Side-chain substitutions in a minibinder against ferric uptake regulation protein

The target was ferric uptake regulation protein.

Target sequence: MEGIKKKLQEEGFKLTPQRQATVAILLEKEDDHLSAEAIYMLVKRKYPDIGLATVYRTLEILTDLNITYRVVFDDGLARYDLKRDESNRFHHHLLCNKCGNIEEIHENLLGEVEKVVEERFHFKVEDHRLTFHGICQKCREGETHAT

Starting binder sequence: SRLRRIAERLYRRAREAIRRGDPDAYGFAVYDYADSFADDPEPVDRIFDLFLSNAGRMPPDEAVVEALIRAARRQGERAADALRRLERILRRL

Structure prediction before any mutation:
């Protein structure tokens, strides 16, 4: 929280109570892959006068500063997740194309790939994203039964 | 295609929000649509038509109008009329 607030203030952004609440929601629910609308609804409980502009401008600033990353899922909604520190910097998701379920993978599946990239192309990898699109177990069980 | 399905889902969300009188849901759907498809002429024209047709009925949001303006600027001269109308709306906010 305080590190993010300091970075925002250093970049010249006014930290109104509504903007601070937006950041707090991201920290409290960091694994929930929240859309801007979900964040807005949670902040609105404490600050009924919050508008869409405050939420989107806060999210845009956070994304521009590489504090969050933006991913568009199959439902069309943009989702915003905090980038993690070095020890937990991977963001791997399983997205079911049939039911829309999203599951987070809690291991770095690209660790060896990143090593190859850094050694072979002399490139320092600071972040990556990996989303698998497919069919989850529940939908596969329904598909097998239906065929 | 996946992109066509995403565009259709967002468009439906915007229309449903209009139907039930929910300007917040409308704004989020329009914003995400404009931002995601800014480079795609046919989807972008579709969301311009929807937004401009409902501007008197659904209260406009500054961030939503700005997202639409960004999309119109990416389309260049072909969206010049939409851009002028969107900029007029923004000035009133």
């Amino acid at each position: 929280m305080e590190g993010i607030k300091k970075k925002l203030q250093e970049e010249g952004f006014k930290l109104t109570p509504q903007r601070q609440a937006t950041v707090a929601i991201l920290l409290e629910k960091e694994d929930d892959h929240l859309s801007a609308e979900a964040i807005y609804m949670l902040v609105k409980r404490k600050y009924p006068d919050i508008g869409l502009a405050t939420v989107y401008r806060t999210l845009e600033i956070l994304t521009d500063l590489n504090i969050t990353y933006r991913v568009v899922f199959d439902d069309g909604l943009a989702r915003y997740d905090l980038k993690r520190d070095e020890s937990n910097r991977f963001h791997h998701h399983l997205l079911c194309n049939k039911c829309g379920n999203i599951e987070e993978i809690h291991e770095n599946l690209l660790g060896e790939v990143e090593k190859v990239v850094e050694e072979r192309f002399h490139f320092k990898v600071e972040d990556h994203r990996l989303t698998f699109h497919g069919i989850c177990q529940k939908c596969r069980e329904g598909e097998t039964h239906a065929t | 295609s996946r992109l066509r399905r995403i565009a259709e889902r967002l468009y439906r969300r915007a229309r449903e929000a209009i139907r039930r009188g929910d300007p917040d849901a409308y704004g989020f759907a329009v914003y995400d649509y404009a931002d995601s498809f800014a480079d795609d002429p046919e989807p972008v024209d579709r969301i311009f038509d929807l937004f401009l047709s409902n501007a008197g009925r659904m209260p406009p949001d500054e961030a939503v109008v700005e997202a639409l303006i960004r999309a119109a600027r990416r389309q260049g001269e072909r969206a010049a009329d939409a851009l002028r109308r969107l900029e007029r709306i923004l000035r009133r906010l």

All structures and effects on binding described here were predicted by computation, not measured in a laboratory.

1. The starting design served as the reference for Arg13Val, in the binder's first helix. Arg13 formed a salt bridge with target Glu37 and rested against target Leu77. The mutant ranked far worse, and it could not be placed reliably on the target. Valine is short and uncharged, so the likely cost was the loss of a positive charge able to reach Glu37.

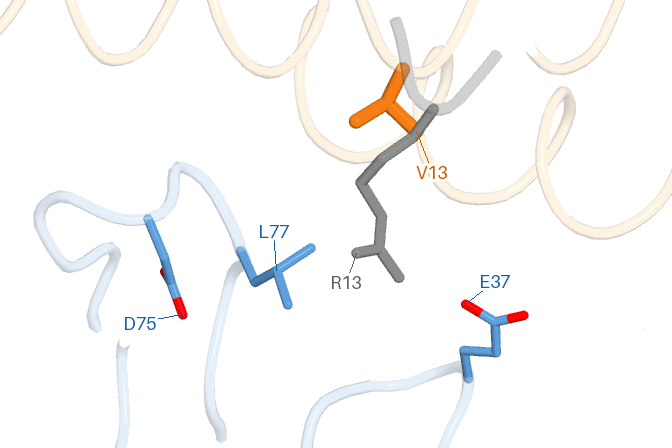
Arg13Val with the old side chain in gray, the new one in orange, and target Glu37, Asp75 and Leu77 in blue. These views use one predicted model apiece and draw its polar contacts as dashes; only those that persist from model to model count as bonds in the text.

2. Asp32Ile replaced a residue in binder helix 2 that was hydrogen-bonded to target Tyr56. The substitution was predicted to weaken binding greatly. No dependable binding geometry emerged, leaving no new contacts to inspect. Isoleucine cannot accept a hydrogen bond from a tyrosine hydroxyl, and its branched shape may also have fitted poorly.

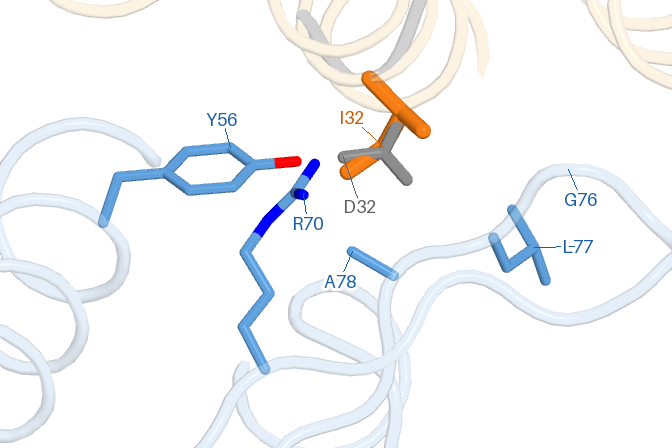
Asp32Ile, laid onto the earlier design's pose, with target Tyr56, Arg70, Gly76, Leu77 and Ala78.

3. Tyr31Phe removed the hydroxyl from a helix 2 side chain that lay against target Tyr56 and hydrogen-bonded to target Glu60. This mutant underperformed badly in silico, and its position on the target became uncertain. Since the ring was retained, the result suggested that the hydroxyl mattered in the starting design, probably through its bond to Glu60.

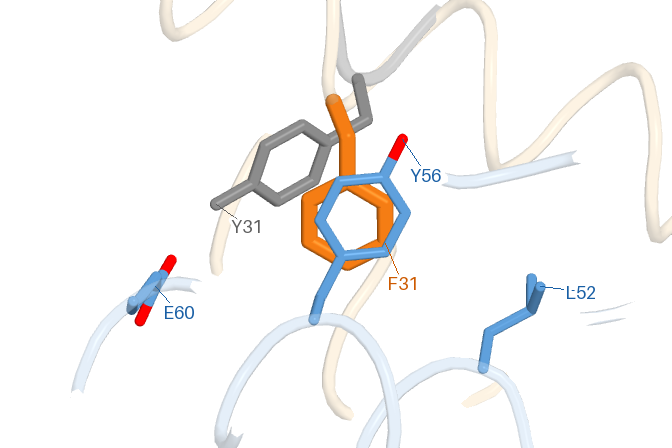
Tyr31Phe beside target Leu52, Tyr56 and Glu60.

4. Glu62Ser shortened a residue in binder helix 4 that made a salt bridge with target Arg57. It ranked worse than the reference. The serine only grazed target Ala53. It kept the position polar, but apparently that could not replace a negative charge on a side chain long enough to meet the arginine.

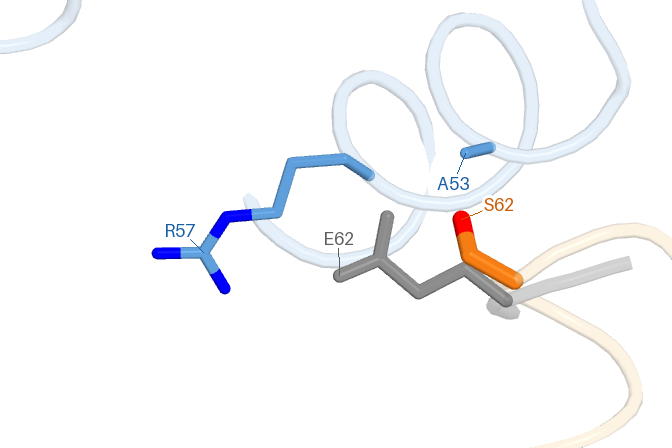
Glu62Ser with target Ala53 and Arg57.

5. Phe28Leu changed a helix 2 residue whose ring nestled among target Ala36, Glu37, Tyr40, Leu52 and Tyr56. Predicted binding weakened sharply, and the model settled on no trustworthy arrangement of the complex. Leucine is also hydrophobic, so the site probably needed the broad, flat surface of an aromatic ring to span this patch.

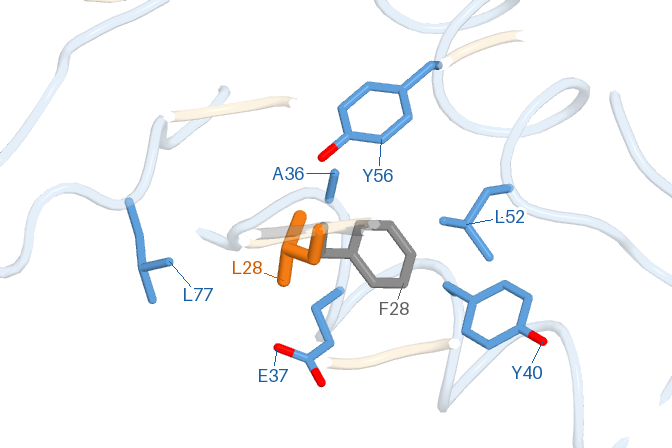
Phe28Leu, laid onto the earlier design's pose, with target Ala36, Glu37, Tyr40, Leu52, Tyr56 and Leu77.

6. Leu10Phe enlarged a helix 1 residue that touched Gly76 in a target loop. The mutant outperformed the reference in silico. Phe10 contacted target Val72 and Leu77 as well as Gly76. Elsewhere, binder Arg13 gained a hydrogen bond to the Gly76 backbone, the backbone of binder Phe28 gained one to target Tyr56, and binder Asp32 met target Ala78. Glycine leaves the main chain accessible, and a flat ring plausibly covered it and its nonpolar neighbours more fully than leucine had. This mutant became the reference.

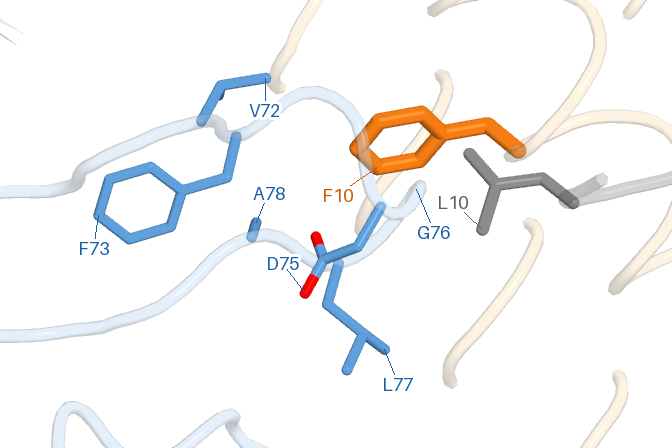
Leu10Phe with target Val72, Phe73, Asp75, Gly76, Leu77 and Ala78.

7. Asp35Tyr, made with Phe10 in place, altered a helix 2 residue that lay against target Arg70 and formed a salt bridge with it. The result ranked worse. Tyrosine still touched the arginine but could not pair with its charge, which was the likely cost. Contacts along binder helix 1 also shifted: Arg2 and Ile6 gained packing against the target loop, while Arg9 lost its hydrogen bond to the backbone of target Asp74 and Phe10 left target Val72.

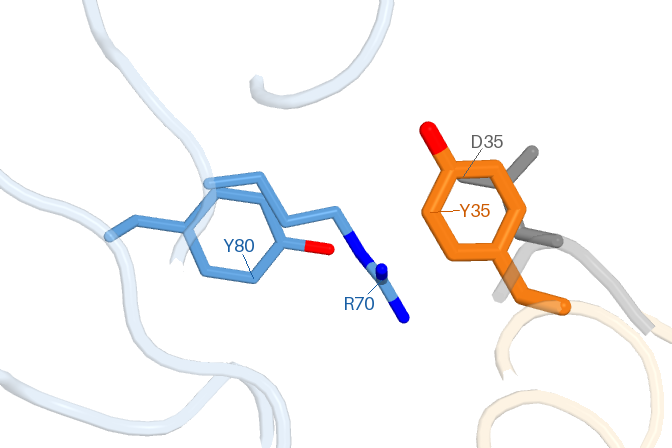
Asp35Tyr with target Arg70 and Tyr80.

8. Asp35Glu lengthened the same partner of target Arg70 by one methylene group while keeping its charge. This was predicted to weaken binding. Glu35 made no persistent contact with the target, and binder Arg9 and Phe10 again lost their respective contacts with target Asp74 and Val72. Charge alone seemed insufficient, with the shorter aspartate holding its carboxylate at a more suitable distance.

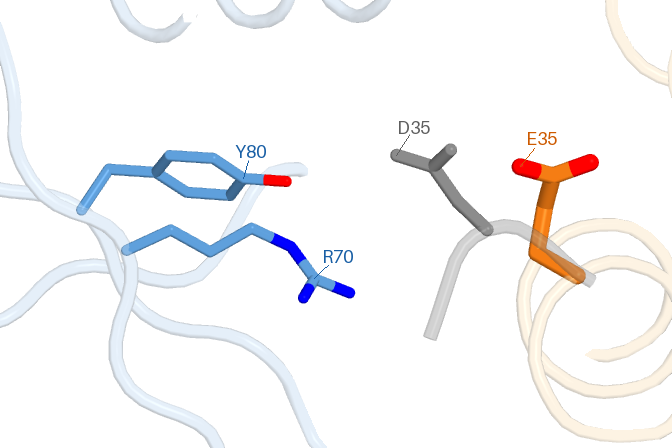
Asp35Glu with target Arg70 and Tyr80.

9. Glu62Met put a neutral side chain of similar length in place of the helix 4 glutamate paired with target Arg57. The mutant ranked far worse. Methionine found no lasting partner on the target, and helix 1 contacts with the target loop were rearranged. Together with the serine result, this pointed to the negative charge as the useful feature, although the contacts did not explain why the penalty was larger here.

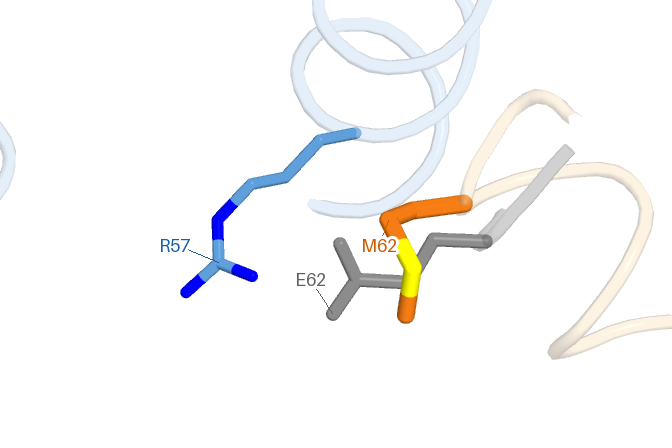
Glu62Met with target Arg57.

10. Pro43Leu lay in binder helix 3, where the proline had no regular contact with the target. It underperformed in silico. Leucine did not engage the target either, though binder Arg2, Ile6 and Arg9 changed their contacts around target Asp74 and Asp75. An indirect effect on the binder's shape was possible, but the contacts offered no clear cause.

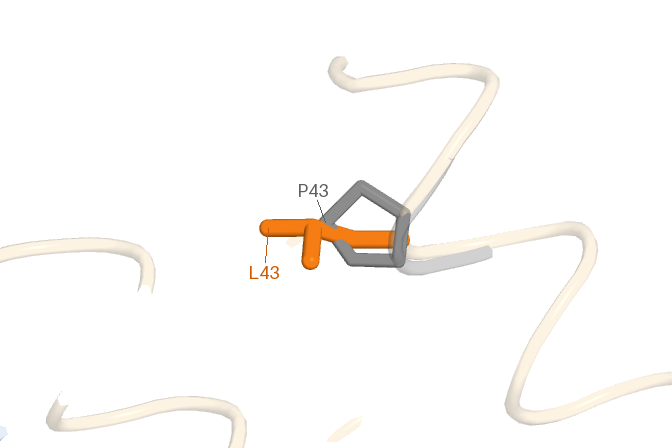
Pro43Leu, with the old binder laid onto the new pose and no target residue close enough to draw.

11. Asp35Phe placed a nonpolar ring at the helix 2 position that formed a salt bridge with target Arg70. A large loss of binding strength was predicted. Like tyrosine, phenylalanine leaned on the arginine without pairing with its charge. All the replacements at this position gave up that salt bridge, and phenylalanine may have fared worst because it offered no polar group at all beside a charged residue.

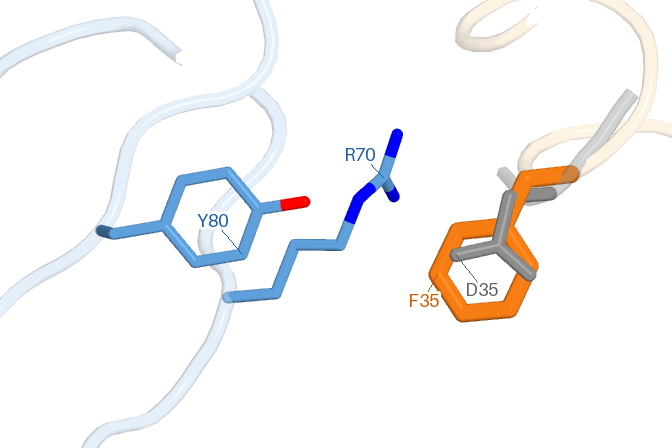
Asp35Phe with target Arg70 and Tyr80.

12. Arg70Lys changed the binder's own Arg70, a helix 4 residue that formed a salt bridge with target Glu60. It ranked worse than the reference. Lysine kept the charge but held no stable contact with the target, and helix 1 lost contacts with target Val72 and Asp74. Arginine's longer reach and broad guanidinium group probably made Glu60 easier to engage.

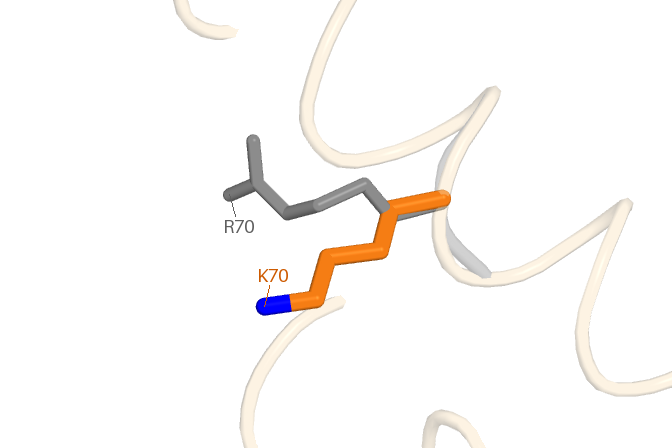
Binder Arg70Lys, with the old binder laid onto the new pose and no target residue near enough to show.

13. Asp32Glu extended the helix 2 aspartate that hydrogen-bonded to target Tyr56 and, in this reference, touched target Ala78. The substitution was predicted to weaken binding. Glutamate kept the hydrogen bond but lay against target Leu77 instead, while the hydrogen bond from binder Arg9 moved from the backbone of target Asp74 to that of Asp75. Read alongside Asp32Ile, this suggested that the site favored an acceptor on a compact side chain.

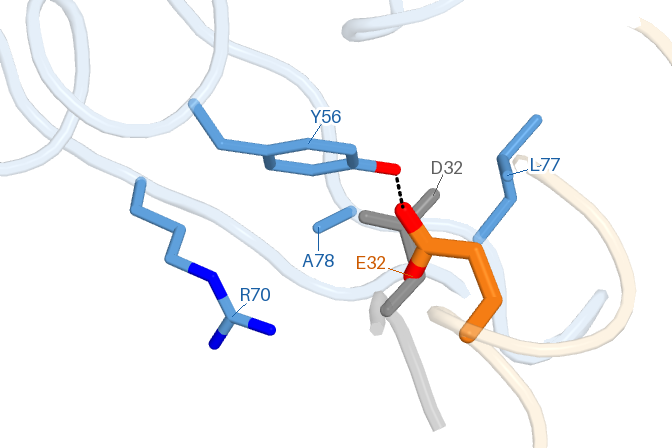
Asp32Glu with target Tyr56, Arg70, Leu77 and Ala78.

14. Ala63Val added bulk to a helix 4 residue that touched target Ala53. The mutant ranked better. Valine kept that contact and also reached target Tyr56 and Arg57, although neighbouring binder Val64 lost touch with target Leu52. The extra methyl groups probably filled space against the target helix that alanine had left open. This design, carrying Leu10Phe/Ala63Val, became the reference.

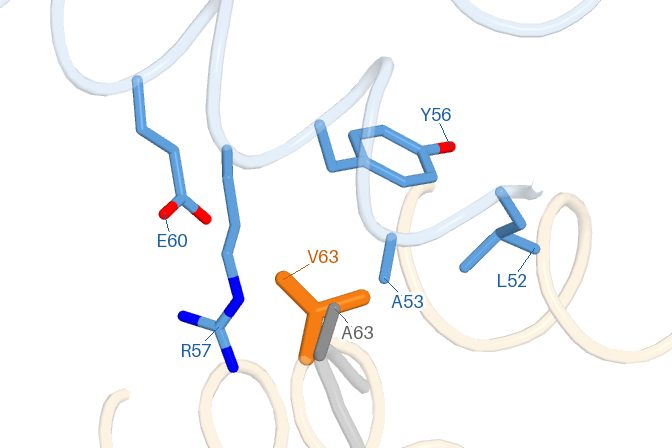
Ala63Val with target Leu52, Ala53, Tyr56, Arg57 and Glu60.

15. Ser36Asp introduced a charge in helix 2, where the serine hydrogen-bonded to the backbone of target Gly76. It underperformed by a wide margin in silico. Aspartate traded that bond for a salt bridge with target Arg70. Binder Asp24 also paired with target Lys44, while binder Arg70 parted from target Glu60. A serine hydroxyl can donate a hydrogen bond to a backbone carbonyl, whereas a carboxylate cannot and may repel it, which could have outweighed the new salt bridges.

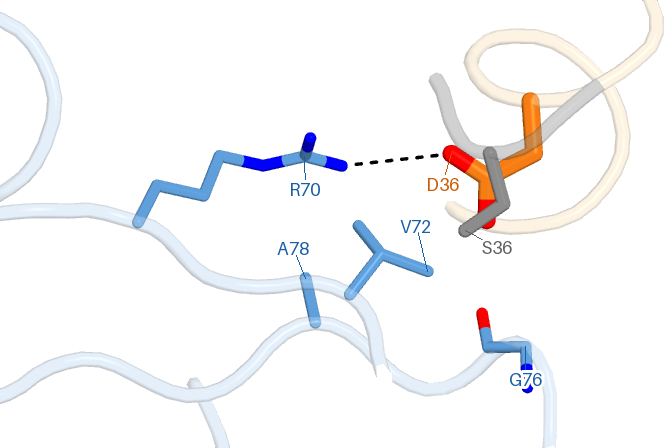
Ser36Asp with target Arg70, Val72, Gly76 and Ala78.

16. Ala67Arg put a long, positive side chain at a helix 4 position that had no consistent contact with the target. It was predicted to strengthen binding. The arginine also lacked a steady target partner, and the contact gained was elsewhere, a salt bridge between binder Asp24 and target Lys44. The contacts did not directly explain the improvement, though longer-range electrostatics or an effect within the binder might have contributed. Arg67 was carried forward into the new reference.

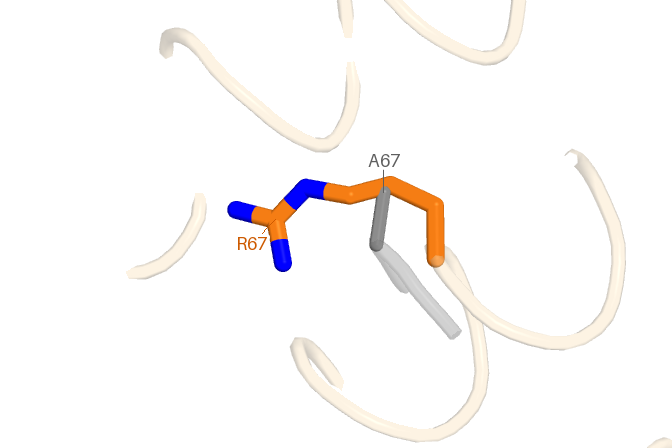
Ala67Arg, with no target residue close enough to draw.

17. Ser36Asp was then made in the reference containing Arg67, where the serine still bonded to the backbone of target Gly76. The mutant ranked far worse. Aspartate again paired with target Arg70 instead, and this time binder Asp32 lost its contact with target Leu77. The same outcome in both backgrounds supported the idea that a small, neutral hydrogen-bond donor suited this spot beside the loop.

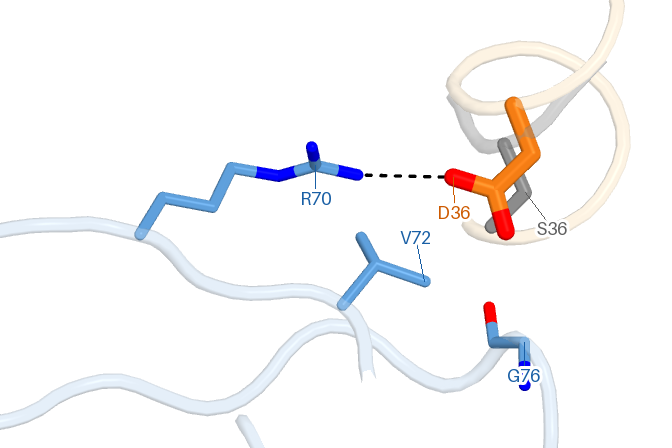
Ser36Asp with target Arg70, Val72 and Gly76.

18. Asp32Glu was made in that same reference, whose Asp32 hydrogen-bonded to target Tyr56 and rested on target Leu77. It underperformed in silico. Glutamate preserved both interactions, while binder Asp24 replaced binder Asp61 against target Leu52 and binder Ile6 met target Gly76. The residue's own contacts did not account for the loss, but accommodating the longer side chain may have nudged the surrounding interface.

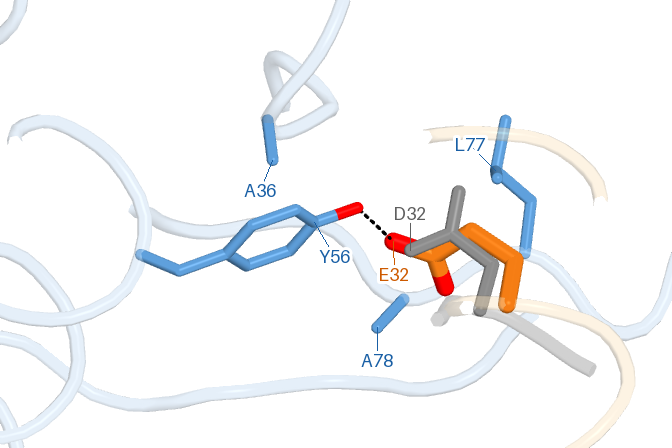
Asp32Glu with target Ala36, Tyr56, Leu77 and Ala78.

The best design overall was Leu10Phe/Ala63Val/Ala67Arg. It ranked far better than the starting design, and its interface was predicted with confidence.

Final binder sequence: SRLRRIAERFYRRAREAIRRGDPDAYGFAVYDYADSFADDPEPVDRIFDLFLSNAGRMPPDEVVVERLIRAARRQGERAADALRRLERILRRL

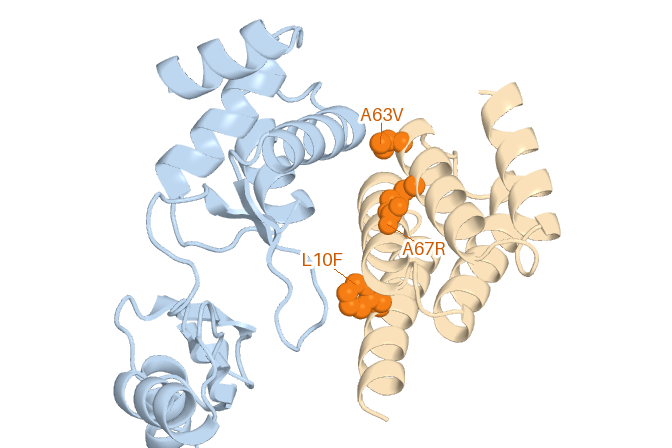
The whole final complex, with the target in pale blue, the binder in pale orange and the side chains that differ from the start as orange spheres.

Against this target, the predictions favored an aromatic centre on binder helix 2, with Phe28 spanning the patch around target Tyr40, Leu52 and Tyr56, and Tyr31 resting on Tyr56. On either side they rewarded somewhat larger nonpolar residues: phenylalanine at binder position 10 over target Gly76 and Leu77, and valine at position 63 against target Leu52, Ala53 and Arg57.

Around that centre, they favored polar side chains matched in both chemistry and length. Binder Arg13 reached target Glu37, short aspartates at binder positions 32 and 35 met target Tyr56 and Arg70, and binder Ser36 bonded to the target's Gly76 backbone. The binder's Glu62, Arg70 and Tyr31 hydroxyl were also preferred where tested, although their earlier polar contacts did not persist in the final model. Arginine was favored at position 67 without a direct partner. Binder Arg2, Asp24 and Glu66 formed salt bridges with target Asp74, Lys44 and Arg57, respectively, but were never varied.

The changes to avoid, according to the predictions, were replacing the charged contact residues with neutral ones, reducing Phe28 to leucine, putting aspartate at position 36 and exchanging Pro43 for leucine. Even keeping the charge was no guarantee, since glutamate at binder position 32 or 35 and lysine at position 70 all ranked worse.